Researcher: Which surface of the target, a TNT domain-containing protein from Bacillota, does this helical minibinder cover?

The target sequence: MKDVTSFLKENGINSQKDRRDIIEAFNPGAEVIELNKDVVVYIYYDGNSNPRGKWLTIELLKDPINQLALPPGNKPENIQQWIIPKGTKVLKGTVAPHWGKPGGAPQIFIPDPKILK

The starting binder: SKEEEKELLKELEDVIGKVIRNMRDGGDSAEVRKSIVELKEEADKKGIKYIRAFLKNLLNDFDSKQYERLALLIENLLKQVEKFKKEEKANQ

Backbone model:
């Protein structure tokens, strides 16, 4: 818990509300880890929007709307693969229930999507 | 349909095999590129959008010759496809 708050503050997430919103996107037990290898991740995104985002999963999902607890009207029609480099600190856990959807997919949050390769 | 998706995933594995062999051995990259494009068009026609999206990304990486990146992405994608196949079998 303290590790997560410190991590978010250190990475420019200065609003208490923003930190709470990020933390509450995860089921209990989310933790900050430093990656010991390059990690392949996936972003599900809608339309022609920019696929370089902060919310990532390590799995290909059969039902991303429910597994990622996406908001109503979100259509995750597109997938982009990225690599998070070795040495990156990330917040890792599983997606909390939201919008009447169960969540549960593995989830990674990164503060700076410019590090994605 | 689920049957069409299964067929496309099988074809995707075959195309990935061609990409891997081309990266390893060289050869006619135009033939490999054609295979990627044709399968991408087929996935588009069948409405299997996530396969189309993967093939779009595969094509871009293949054209840019980013082979270390491509090998990592391919290895991971194949593991995810195998997981899908196991889940389909378990649900039957």

Modeller: Helices 3 and 4 cover strands bearing the target's Val40, Tyr42 and Asn78 to Ile83, plus its loop from Glu59 to Lys62. Every structure and binding effect here is computed, not measured.

Researcher: Would ordering E75D, N76D and Q80N give me a better binder? On helix 4, Glu75 has no steady contact, Asn76 hydrogen-bonds to target Tyr42, and Gln80 to target Leu60's backbone.

Modeller: No, a far worse one is predicted. No reliable pose emerges. Shortening Gln80 or charging position 76 may disrupt those bonds.

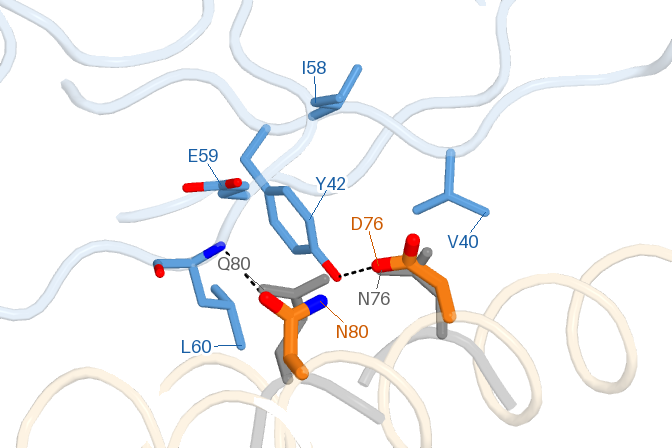
Q80N and N76D near target Tyr42 and Leu60, with old side chains gray, new ones orange and target residues blue. The close-ups each come from a single predicted structure, whose polar contacts are dashed; the text follows the consensus of the predictions, so the two can differ.

Researcher: How's binding affected by L72V, L73H and Q80N? Both helix 4 leucines pack against target Val40 and Ile83, while Gln80 bonds to target Leu60.

Modeller: Negatively, in the prediction. The pose shifts, Val72 and His73 miss target Ile83, and Asn80 only rests against Leu60. Reduced nonpolar coverage may contribute.

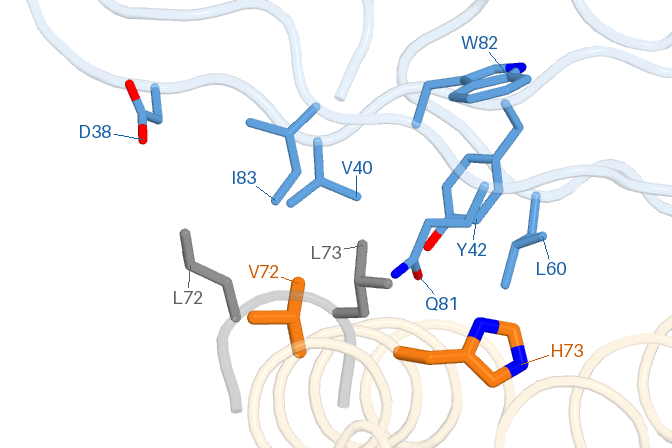
L73H and L72V near target Val40, Gln81 and Ile83.

Researcher: Would dropping N57G, L77F and Q80L mean missing a better binder? Helix 3's Asn57 bonds to target Ile79's backbone, helix 4's Leu77 grazes target Tyr42, Leu60 and Gln81, and Gln80 holds Leu60.

Modeller: No, predicted binding declines sharply, with no dependable placement. Two polar side chains disappear, and glycine may loosen the helix.

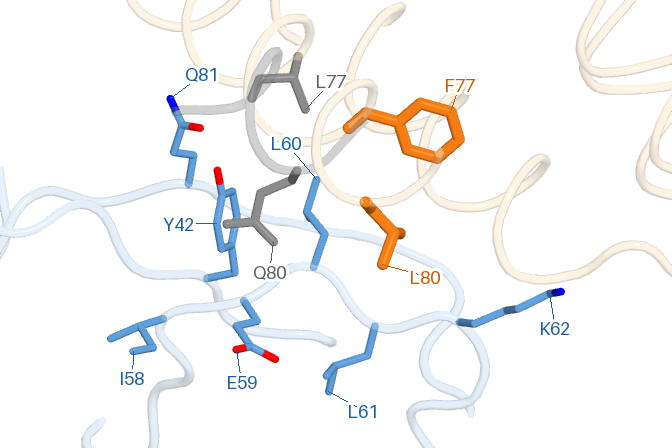
Q80L and L77F near target Tyr42, Leu60 and Gln81.

Researcher: Do N57E, R69A and L73T make a better or worse binder? Asn57 bonds to target Ile79, helix 4's Arg69 to target Lys117's backbone, and both Arg69 and Leu73 touch target Ile83.

Modeller: A much worse one, as modelled. The pose is uncertain, but alanine and threonine may be too short to cover Ile83.

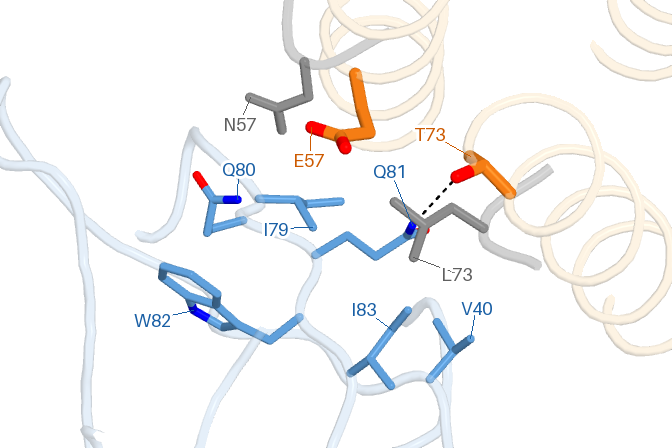
L73T and N57E near target Val40, Ile79 and Ile83.

Researcher: Does L73K bring stronger binding than the baseline? Leu73 lies against target Val40, Gln81 and Ile83, with a backbone hydrogen bond to Gln81.

Modeller: No, predicted binding roughly matches it. Lys73 keeps the bond and the Gln81 and Ile83 packing, so its long carbon chain probably substitutes for leucine.

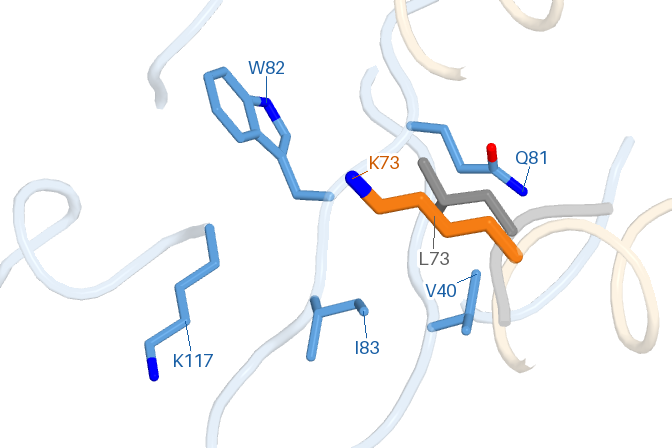
L73K near target Val40, Gln81 and Ile83.

Researcher: Will R69S, N76W and Q80K let the binder engage more strongly? The old residues hydrogen-bond to target Lys117, Tyr42 and Leu60, respectively.

Modeller: No, far less strongly by prediction, and without a trustworthy pose. Tryptophan may crowd Tyr42, though any of these swaps could be responsible.

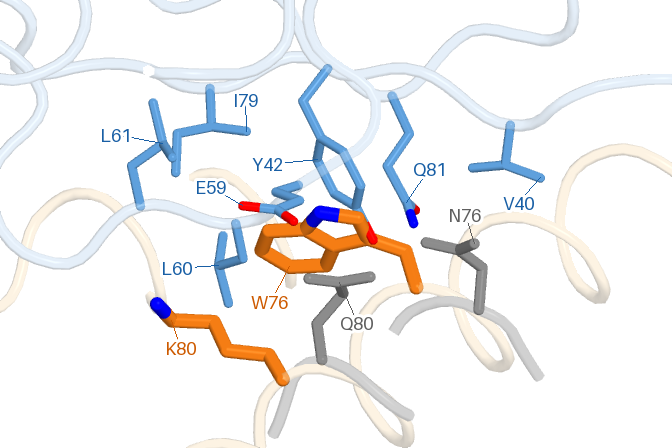
N76W and Q80K laid onto the earlier pose, near target Tyr42 and Leu60.

Researcher: Would ordering K49N, Q80E and F84V get me something better? Helix 3's Lys49 touches target Glu77, while Gln80 and Phe84 on helix 4 cover the target's Leu60 loop.

Modeller: No, something far worse is expected. The placement is unresolved. Glu80 might repel target Glu59, and valine offers less packing surface.

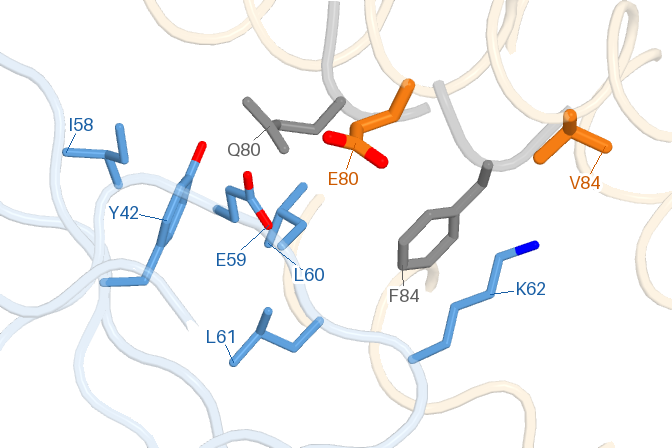
Q80E and F84V near target Glu59, Leu60 and Lys62.

Researcher: How's binding affected by Y50M, R69H and E88F? Helix 3's Tyr50 brushes target Leu60 and Ile79, Arg69 reaches target Lys117, and helix 4's Glu88 pairs with target Lys62.

Modeller: Very negatively, as computed. No convincing complex forms, perhaps because the salt bridge and arginine's reach go together.

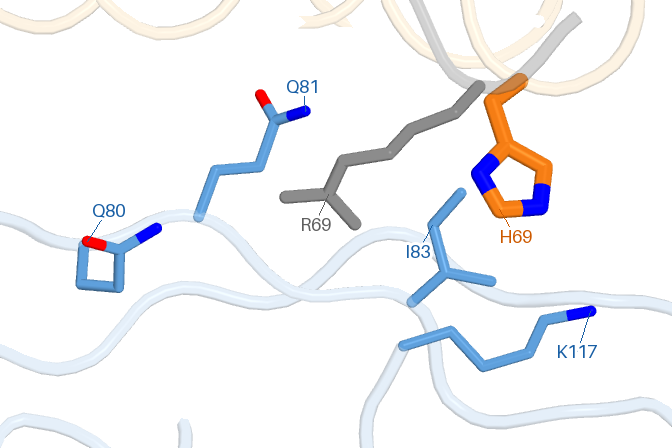
R69H near target Gln81, Ile83 and Lys117.

Researcher: Would skipping I16A mean missing a better binder? Ile16, on helix 1, has no steady target contact.

Modeller: Yes, it is predicted to bind better and becomes the baseline. Ala16 has no steady contact either, so the contacts don't explain the gain.

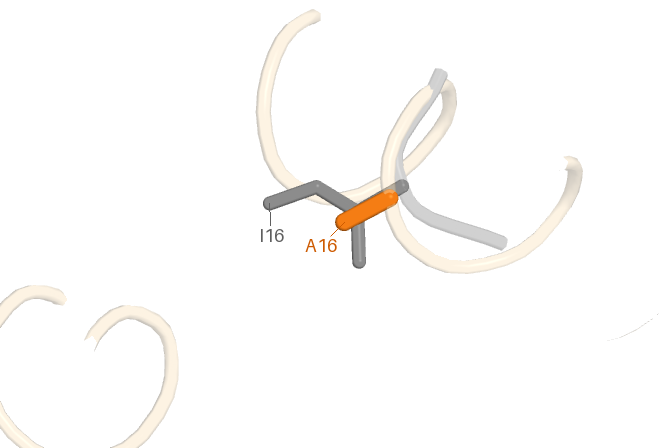
I16A, with no target residue close enough to draw.

Researcher: Does L77I turn this into a better or worse binder? Leu77 just skims target Tyr42 and Gln81.

Modeller: A far worse one, in the prediction. Ile77 has no steady contact, and the binder loses Lys49's salt bridge to target Glu77 and Leu73's bond to target Gln81. Branching near the backbone may disturb helix packing.

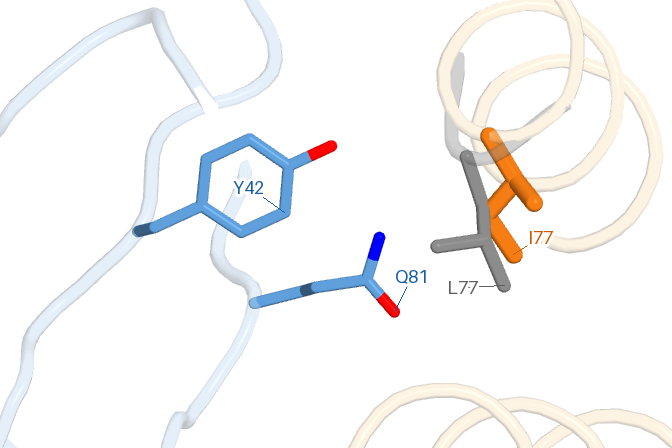
L77I near target Tyr42 and Gln81.

Researcher: Do N57F, D61L and L77I bring stronger binding than the baseline? Asn57 bonds to target Ile79, helix 3's Asp61 has no steady contact, and Leu77 skims target Tyr42 and Gln81.

Modeller: Yes, much stronger binding is predicted, making this the baseline. The pose shifts: Phe57 spreads across target Ile79, Gln80 and Gln81, Ile77 meets target Leu60, and binder Glu5 pairs with target Lys62. Leu61 stays clear. The ring's broad face plausibly helps, but the swaps share the credit. L77I hurts alone, so its effect may depend on context.

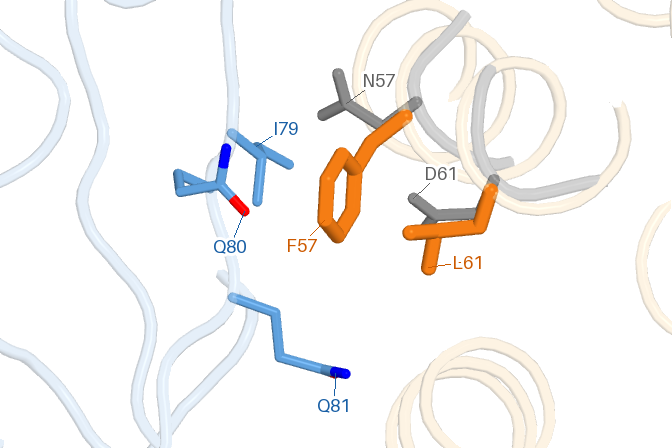
N57F and D61L near target Ile79, Gln80 and Gln81, with the old binder laid onto the new pose.

Researcher: Will Q80L let it engage more strongly? Binder Gln80 packs against target Glu59 and Leu60 and bonds to Leu60's backbone.

Modeller: No, less strongly, as modelled. Leu80 touches target Leu60 and Lys62 but cannot form that bond, and binder Ala53 and Phe54 lose target Ile79. Glutamine may seat the binder better.

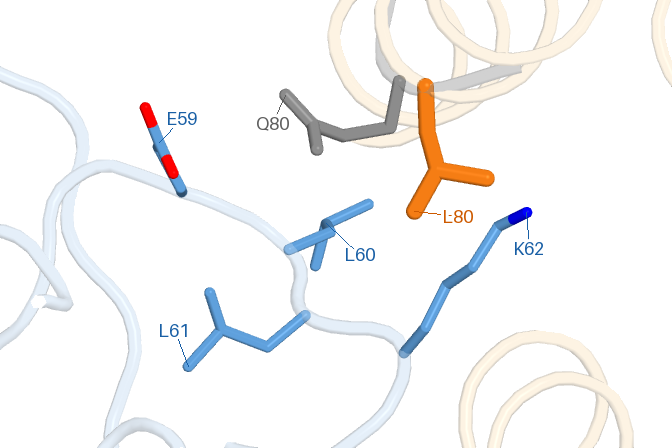
Q80L near target Glu59, Leu60 and Lys62.

Researcher: Would ordering R69W, N76I and I77M improve on the baseline? Arg69 contacts target Gln81, Ile83 and Lys117, Asn76 bonds to target Tyr42, and Ile77 touches target Leu60.

Modeller: No, the predicted binder is far worse, with no credible pose. Replacing polar side chains with nonpolar bulk may spoil the fit.

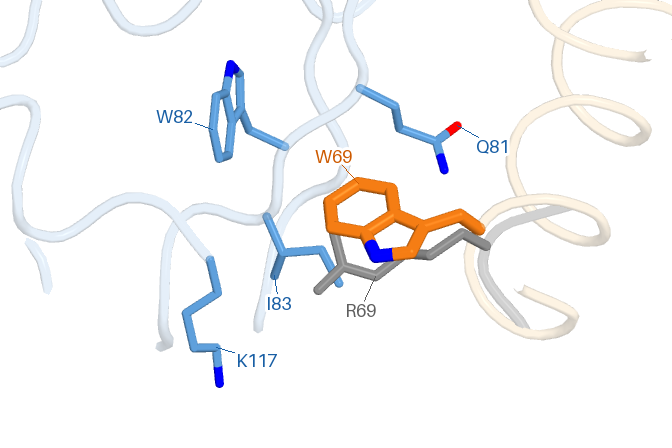
R69W laid onto the earlier pose, near target Gln81, Ile83 and Lys117.

Researcher: How's binding affected by K83L? Helix 4's Lys83 forms a salt bridge with target Glu59.

Modeller: It isn't, really, in the prediction. Leu83 has no steady contact, so that bridge seems dispensable. Binder Gln80's bond to target Leu60 also goes, suggesting that bond alone doesn't explain Q80L.

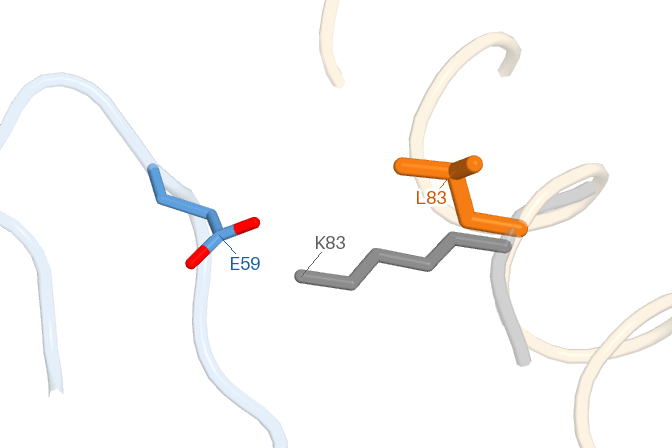
K83L near target Glu59.

Researcher: Would dropping L73Y mean missing a better binder? Leu73 now packs against target Tyr42 and keeps its backbone bond to Gln81.

Modeller: No, it is expected to bind about the same. Tyr73 covers target Tyr42 and Leu60, perhaps offsetting losses that include the Gln81 bond and Ile77's packing.

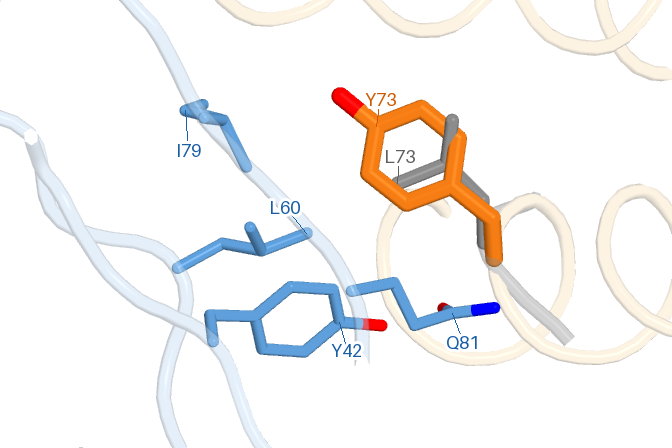
L73Y near target Tyr42, Leu60 and Gln81.

Researcher: Do F57N, I77L and V81I make it better or worse? Phe57 covers target Ile79 to Gln81, Ile77 touches target Leu60, and helix 4's Val81 has no steady contact.

Modeller: Far worse, as computed. Asn57 only grazes target Gln80 and Gln81, and neither Leu77 nor Ile81 makes steady contact. This suggests Phe57 and Ile77 matter, though V81I clouds the comparison.

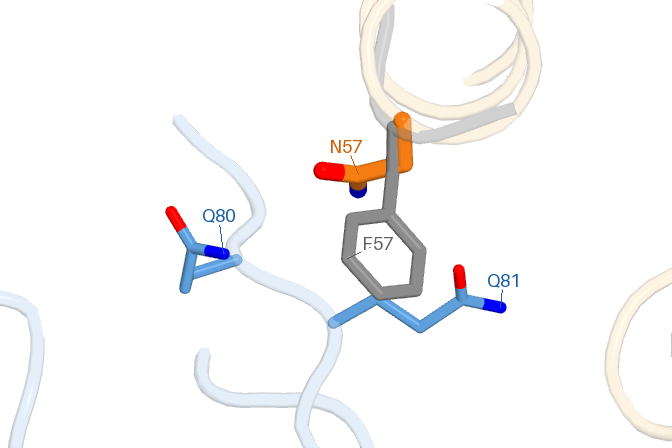
F57N near target Gln80 and Gln81, with the old binder laid onto the new pose.

Researcher: Which design is best overall?

Modeller: The one carrying I16A, N57F, D61L and L77I, predicted to bind far better than the start: SKEEEKELLKELEDVAGKVIRNMRDGGDSAEVRKSIVELKEEADKKGIKYIRAFLKFLLNLFDSKQYERLALLIENILKQVEKFKKEEKANQ

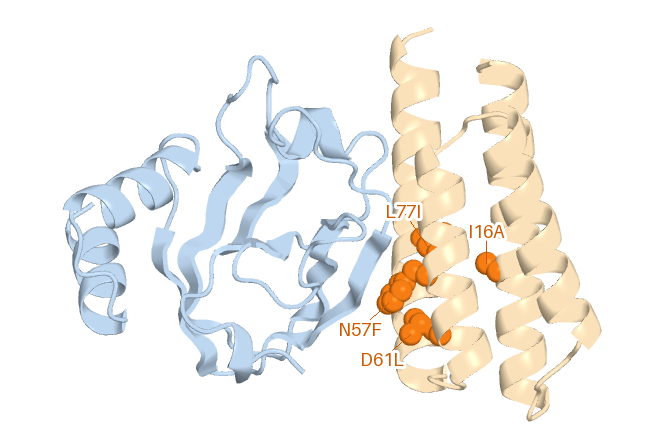
The final complex, target pale blue and binder pale orange, with changed side chains as orange spheres.

Researcher: What does this target want from a binder?

Modeller: The predictions favor an aromatic ring at binder position 57 over the target's Ile79 strand, together with Ile77 against target Leu60, in a design that also carries Ala16 and Leu61. They favor glutamine at binder position 80 beside the Leu60 loop. Arg69 reaching target Lys117, Asn76 bonding to target Tyr42, and nonpolar packing from Leu72 and Phe84 also look worth keeping, although these change only in groups. Binder position 73 accepts leucine, lysine or tyrosine, and position 83 needs no charge. The predictions argue against leucine at 80, Ile77 without its partner swaps, and replacing several polar contacts at once.